Antibody variants against human DDX59

The target is a domain of human DDX59, a probable ATP-dependent RNA helicase. The binding site spans helices and neighboring loops, where exposed hydrophobic side chains lie among lysines and acidic residues.

Target sequence: NVRQIILWVEDPAKKKKLFEILNDKKLFKPPVLVFVDCKLGADLLSEAVQKITGLKSISIHSEKSQIERKNILKGLLEGDYEVVVSTGVLGRGLDLISVRLVVNFDMPSSMDEYVHQIGRVGRLGQNGTAITFINNNSKRLFWDIAKRVKPTGSILPPQLLNSP

Starting antibody Fv: VH: QVQLQESGPGLVKPSQTLSLTCTVSGYTFTDYWIHWVRQAPGQGLEWMGIINPSGGHTSYAQKFKDRLTISKDTSKNQVVLTMTNMDPVDTATYYCARLHWKRRGEYFDYWGHGTLVTVSS VL: DIVMTQTPLSLPVTPGEPASISCRASQSVSRYLAWYQQKPGQAPRLLIYDASNRATGIPPRFSGSGYGTDFTLTINNIESEDAAYYFCQQRSKYPLTFGEGTKVEIK

Backbone model:
Amino acid sequence: NVRQIILWVEDPAKKKKLFEILNDKKLFKPPVLVFVDCKLGADLLSEAVQKITGLKSISIHSEKSQIERKNILKGLLEGDYEVVVSTGVLGRGLDLISVRLVVNFDMPSSMDEYVHQIGRVGRLGQNGTAITFINNNSKRLFWDIAKRVKPTGSILPPQLLNSP
Amino acid sequence: QVQLQESGPGLVKPSQTLSLTCTVSGYTFTDYWIHWVRQAPGQGLEWMGIINPSGGHTSYAQKFKDRLTISKDTSKNQVVLTMTNMDPVDTATYYCARLHWKRRGEYFDYWGHGTLVTVSS
Amino acid sequence: DIVMTQTPLSLPVTPGEPASISCRASQSVSRYLAWYQQKPGQAPRLLIYDASNRATGIPPRFSGSGYGTDFTLTINNIESEDAAYYFCQQRSKYPLTFGEGTKVEIK
Repeated sequence: NVRQIILWVEDPAKKKKLFEILNDKKLFKPPVLVFVDCKLGADLLSEAVQKITGLKSISIHSEKSQIERKNILKGLLEGDYEVVVSTGVLGRGLDLISVRLVVNFDMPSSMDEYVHQIGRVGRLGQNGTAITFINNNSKRLFWDIAKRVKPTGSILPPQLLNSP
Repeated sequence: QVQLQESGPGLVKPSQTLSLTCTVSGYTFTDYWIHWVRQAPGQGLEWMGIINPSGGHTSYAQKFKDRLTISKDTSKNQVVLTMTNMDPVDTATYYCARLHWKRRGEYFDYWGHGTLVTVSS
Repeated sequence: DIVMTQTPLSLPVTPGEPASISCRASQSVSRYLAWYQQKPGQAPRLLIYDASNRATGIPPRFSGSGYGTDFTLTINNIESEDAAYYFCQQRSKYPLTFGEGTKVEIK
């Protein structure tokens, strides 16, 4: 089962919120997969995670070779990396990854992608958590997010619920 | 006070190698990524590549990959652009700029003043 | 490479009036769009980052909007000092790319 948490986080506050999550003993369960929508942003965020939290972190996106991407994903599963920051369009190899915590640092552009990304959490009977940062940049998806998450019992941000 | 300053030759002959230095001060050198951008006379800006001074990781525009190297010298707070096989079309003002990524997001907040490099016989 | 197309390339303006510059990306860059001002003989100056956030020290008459592929820089109440070259830049994907620029001139 996947616990889906939706947090209202404005873009300038996203890094701080991520570091709070990674330092939270109740939420942080390595390995952690963090999704972003920007390749340079993935490179910068993985470095910031390592420097600020001390966790072993690396980025993965399409500018890396297929061999590099395979080795990074293998390393995440084997504990060489505690946090991997990925763009959401990598596809191959990602379907085989299962983790205890996913953070959608950037909300994906479609609900299909959202479902795929949270599907990295929890397998073999283990529970897991997917945390998604949302703000007005994803307004087009608010209805769909509410429809999917509200039945799970999770409290949705009022900014999402009060949007027209 | 944050400062970036480009230095290097103003004139280079065709086929020679260009070496430009970006010297930084006013902040911790390894905390911020540096990119190089050039602007041909009367033209727009063209991104060339970026370096993370902390570990030396680089990324280059495909156009330049075969002849561009960006490197660092931490003891001197310097980033160095080296570009081989210069051609008159490479005549431009070359800028280095710092990438701000901490609290306010990711943007290029400080630029050097630029240095004009003319490639001519 | 993501191509950034600016419209117009030249924009004559009258002080006191508003002006708008459009920037279109060949594929989505999400919010990762910046606007710069460049005066002759000077380095670019950051105006707007992440589509809509004013950089420190930038007057409120500058505003940005847009998401994905279509972005606009608006300068309300044009002042004579605003005559300059303006360009957009995406940072979503490598290589980072710039628009061709718009020359804003006082009529």

All structures and outcomes here are computed rather than measured, so real binding may differ. H: and L: mark the antibody's heavy and light chains, and residues without a prefix belong to the target. Numbering is sequential along each chain. Each mutant is compared with the baseline, the best design so far, which is initially the starting Fv.

What is the binding verdict on L:R91F?

Result: Unfavorable, with far weaker predicted binding. In CDR-L3, L:Arg91 only grazes Cys38 and Leu40, yet with phenylalanine there the antibody cannot be placed reliably on the target. Such light contacts do not explain so large a loss, though a rigid ring may fit poorly within the loop.

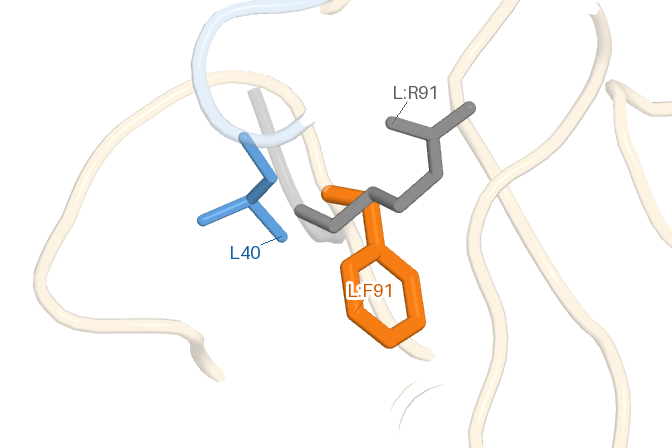
L:R91F near Leu40, with the old binder laid onto the new pose, the old side chain in gray, the new one in orange and the target in blue. Only one of the repeated predictions is pictured each time, with dashes for its possible hydrogen bonds; the text follows the consensus of the predictions, so the two can differ.

Does L:Y32W improve or worsen binding?

Result: It greatly worsens predicted binding. L:Tyr32 in CDR-L1 hydrogen-bonds to Asp37 and Asp106 while resting against Asp37 and Cys38. The mutant has no dependable binding pose. Tryptophan is larger and lacks the hydroxyl, so it probably cannot meet these aspartates in the same way.

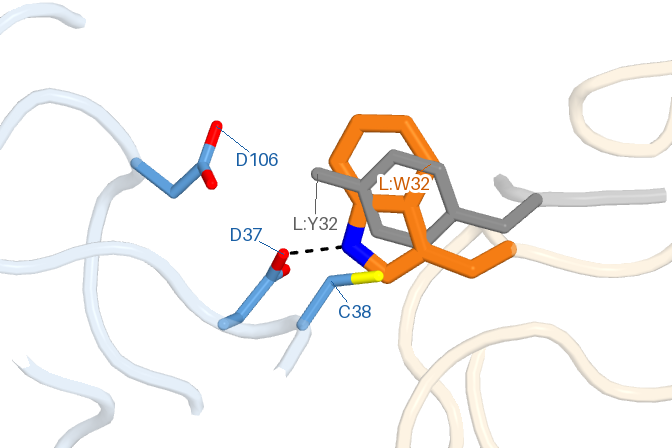
L:Y32W with target residues Asp37, Cys38 and Asp106.

What happens to binding if L:K93W is introduced?

Result: Predicted binding probably decreases. L:Lys93 in CDR-L3 lies against Lys39. Tryptophan keeps that contact, reaches Leu40, Asp43 and His61, and hydrogen-bonds to Glu63. The heavy chain also gains contacts, including a salt bridge from H:Asp31 to Lys51. However, H:Leu99 leaves Leu40, and H:Trp101 loses Leu44 and its backbone hydrogen bond to Lys15. The bulky ring may gain its contacts at the expense of packing elsewhere.

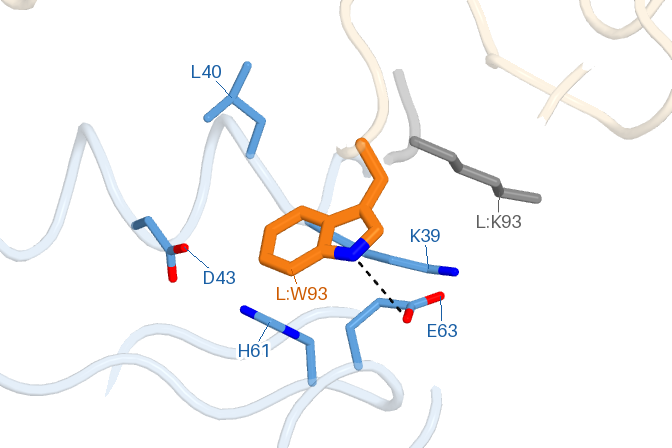
L:K93W with target residues Lys39, Leu40, Asp43, His61 and Glu63.

Is the H:L99K mutant worse at binding than the baseline?

Result: Yes, it is predicted to be far worse. H:Leu99 in CDR-H3 nestles against Leu40 and Leu44, and with lysine no trustworthy pose emerges. The likely reason is the cost of burying a charge against hydrophobic side chains.

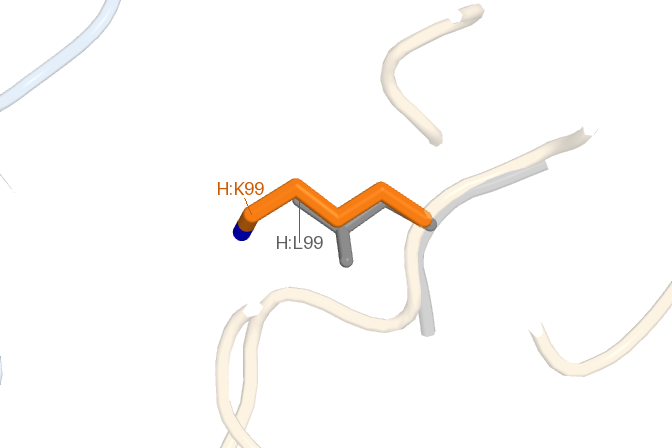
H:L99K, with the old binder laid onto the new pose and no target residue close enough to draw.

What is the verdict on H:R103M?

Result: Favorable, with much stronger predicted binding. H:Arg103 in CDR-H3 merely brushes Pro12, whereas methionine settles against Lys15, Lys16 and Phe19. H:Trp101 gains contact with Ile52 and H:Arg104 with Pro12, although the backbone hydrogen bonds from H:Thr30 to Lys51 and H:Trp101 to Lys15 disappear. Removing a positive charge plausibly lets the loop approach this lysine-rich helix. This mutant becomes the baseline.

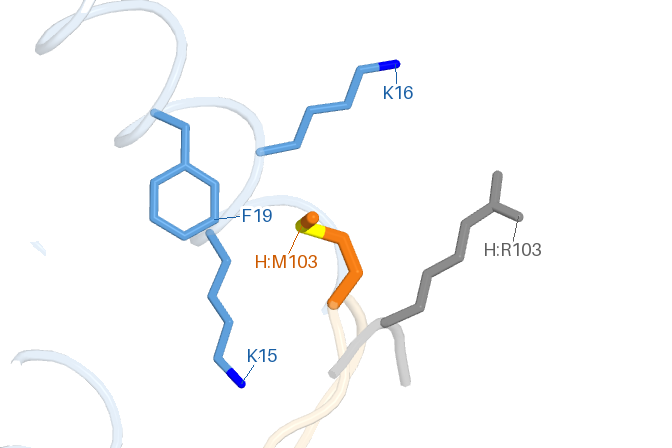
H:R103M with target residues Lys15, Lys16 and Phe19.

Does L:K93D strengthen or weaken binding?

Result: It strengthens predicted binding. In the current baseline, L:Lys93 hardly reaches Lys39. Aspartate sits against that lysine and forms a salt bridge with it. Replacing a like charge with an opposite one appears to outweigh the drawback of lying near Glu63. The change joins H:R103M in the baseline.

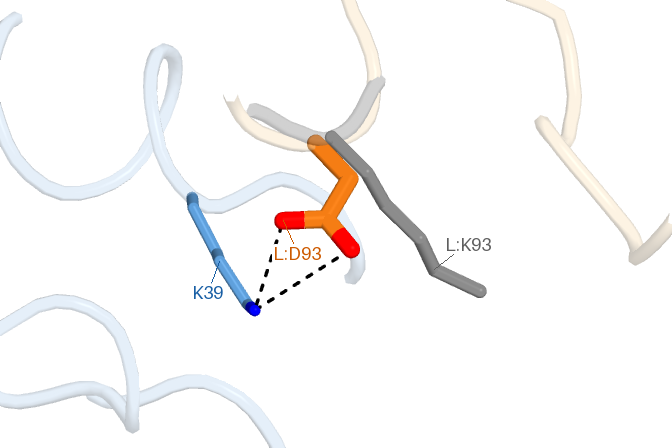
L:K93D with target residue Lys39.

Suppose L:R91V is introduced: what happens to binding?

Result: Binding is expected to decrease. L:Arg91 now packs against Leu40, which the shorter valine scarcely touches. Some contacts appear, including a backbone hydrogen bond between L:Ser92 and Leu40, but the salt bridges from L:Asp93 to Lys39 and H:Glu106 to Lys15 are lost. Since phenylalanine also fares poorly here, arginine may help hold the surrounding loops in position.

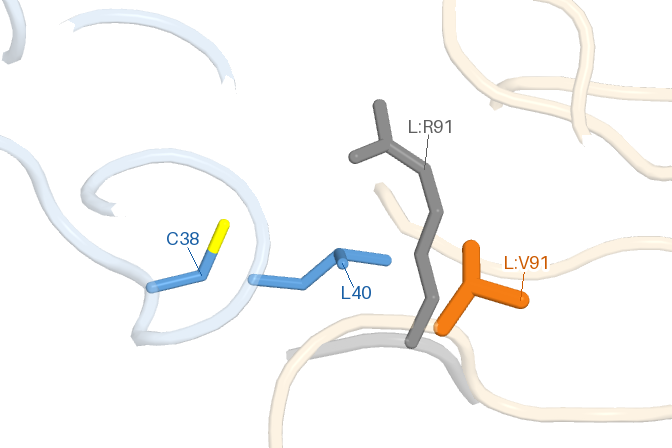
L:R91V with target residues Cys38 and Leu40.

Does the H:R104F mutant bind less well than the baseline?

Result: No, they are predicted to be comparable. Both arginine and phenylalanine rest on Pro12 from this CDR-H3 position. H:Met103 loses its packing against Lys15, Lys16 and Phe19, while the backbone hydrogen bonds of H:Thr30 and H:Trp101 return. These shifts may offset each other, and the baseline stays as it is.

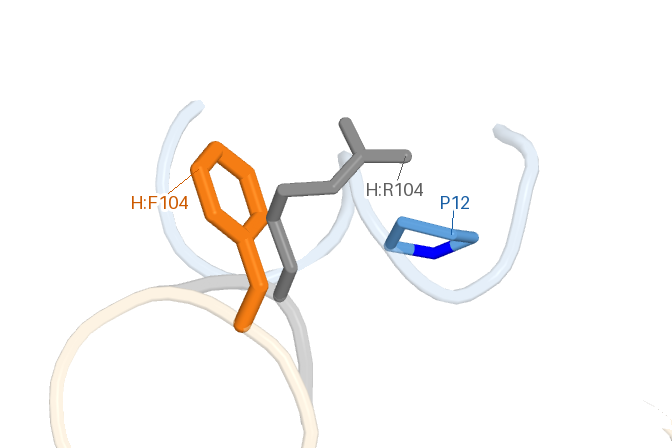
H:R104F with target residue Pro12.

What is the binding verdict on H:R104T?

Result: Indifferent, with no real change in computed binding. Threonine preserves the contact with Pro12, and the other contacts are unaltered. This suggests that neither the length nor the charge of arginine is needed here. The change is not carried forward.

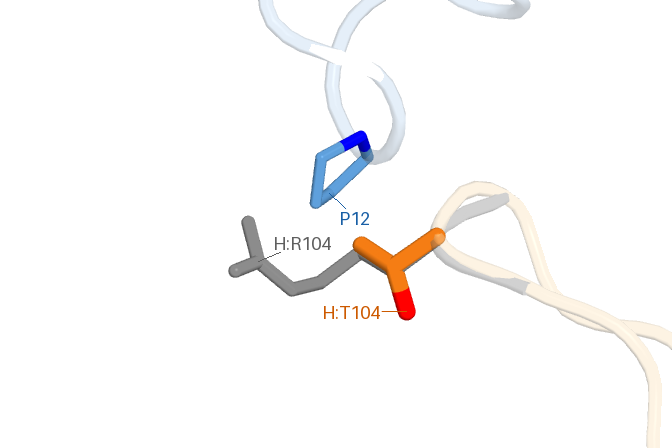
H:R104T with target residue Pro12.

Does H:R104S improve or worsen binding?

Result: Neither, as it looks neutral in the prediction. The small serine keeps only a glancing contact with Pro12. H:Trp33 loses its hydrogen bond to Glu47 and H:Met103 leaves Phe19, while H:Trp101 regains its backbone bond to Lys15 and L:Leu96 meets Leu40. Close packing against Pro12 seems to matter little. The baseline keeps arginine.

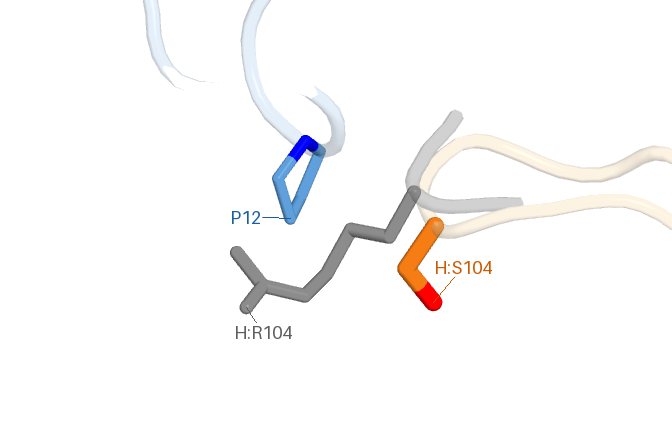
H:R104S with target residue Pro12.

How does binding respond to H:K102D?

Result: Predicted binding increases. This CDR-H3 residue hydrogen-bonds to Lys15 through its backbone, whether it is lysine or aspartate. H:Gly105 adds a backbone bond to the same lysine, while H:Met103 loses contact with Lys16. Aspartate makes no salt bridge, so the benefit may come from the added bond and a better overall charge match with the positive helix. The change enters the baseline.

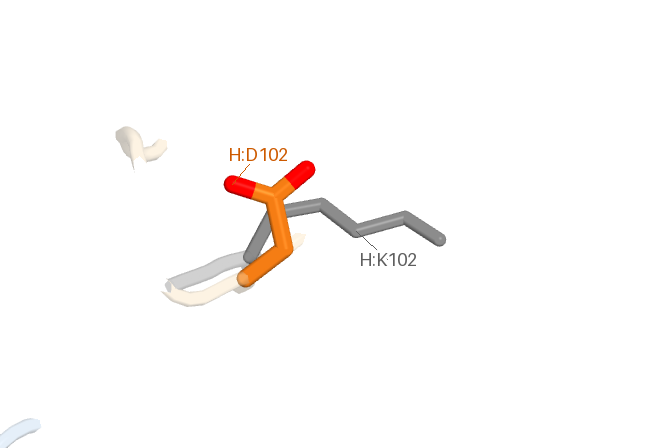
H:K102D, with no target residue close enough to draw.

Is the H:M103Q mutant a weaker binder than the baseline?

Result: No, their modelled binding is about the same. Methionine lies against Lys15 and Phe19, while glutamine contacts Lys15 and Lys16 and hydrogen-bonds to the Lys16 backbone. H:Trp101 picks up Phe19, and H:Gly105 loses its bond to Lys15. That a polar side chain serves about as well suggests the earlier gain owes more to replacing arginine with a neutral residue than to hydrophobicity. Methionine is retained.

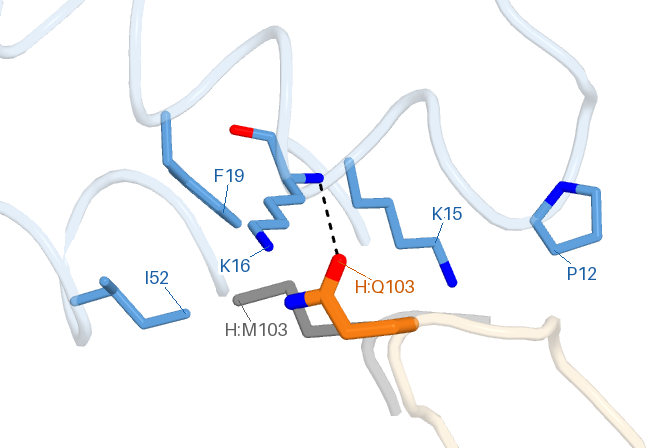
H:M103Q with target residues Pro12, Lys15, Lys16, Phe19 and Ile52.

What is the verdict on H:N52H?

Result: Indifferent, with predicted binding essentially unchanged. In CDR-H2, histidine hydrogen-bonds to Glu47 just as asparagine does. H:Ile50 gains packing with Leu40, and hydrogen bonds form from H:His57 to Glu68 and H:Ser59 to Glu63. Meanwhile, H:Trp33 and H:Trp101 both lose Leu44, and the latter also loses Lys15. The exchange appears even, and asparagine stays.

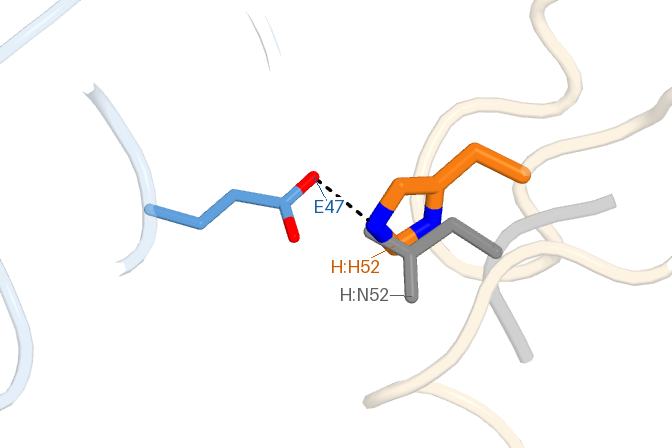
H:N52H with target residue Glu47.

Does L:D93W help or hurt binding?

Result: It hurts predicted binding. Tryptophan still lies against Lys39 but cannot form aspartate's salt bridge. L:Tyr32 also loses its hydrogen bond to Asp106, H:Gly105 its bond to Lys15, and H:Trp101 its contact with Ile52. New packing of H:Met103 with Lys16 and L:Tyr94 with His61 apparently does not compensate. Charge seems more useful than bulk here, and aspartate remains.

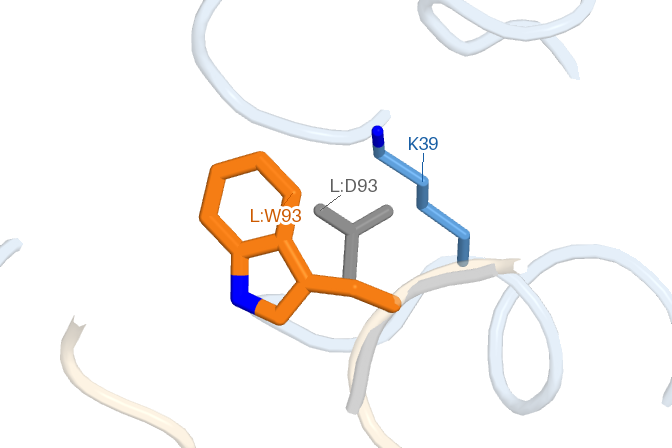
L:D93W with target residue Lys39.

The best design overall carries H:K102D/H:R103M/L:K93D. It has a confidently modelled interface and is predicted to bind far better than the starting Fv.

Its sequence: VH: QVQLQESGPGLVKPSQTLSLTCTVSGYTFTDYWIHWVRQAPGQGLEWMGIINPSGGHTSYAQKFKDRLTISKDTSKNQVVLTMTNMDPVDTATYYCARLHWDMRGEYFDYWGHGTLVTVSS VL: DIVMTQTPLSLPVTPGEPASISCRASQSVSRYLAWYQQKPGQAPRLLIYDASNRATGIPPRFSGSGYGTDFTLTINNIESEDAAYYFCQQRSDYPLTFGEGTKVEIK

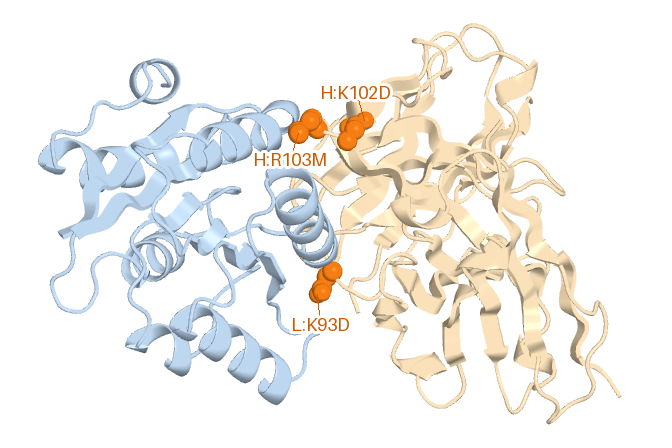
The whole final complex, with the target in pale blue, the binder in pale orange and side chains that differ from the start as orange spheres.

Against this target, the predictions favor a hydrophobic center flanked by matching charges and hydrogen bonds. H:Leu99, H:Trp33, H:Trp101, L:Tyr94 and L:Leu96 cover the patch around Leu40 and Leu44, although only H:Leu99 among them is tested directly. Beside it, L:Tyr32 suits Asp37 and Asp106, and L:Arg91 is preferred to phenylalanine or valine. The salt bridges from L:Arg31 to Asp11 and Asp106, and from H:Glu106 to Lys15, also belong to the modelled interface, but neither antibody residue is varied.

Near the target's lysines, the predictions favor giving up positive charge: aspartate at L:93 to pair with Lys39, aspartate at H:102, and a neutral methionine or glutamine at H:103 beside Lys15 and Lys16. H:104 tolerates varied side chains, and either asparagine or histidine at H:52 can bond to Glu47. The changes to avoid are a buried lysine at H:99 and tryptophan at L:32 or L:93, even where the larger ring touches more of the target.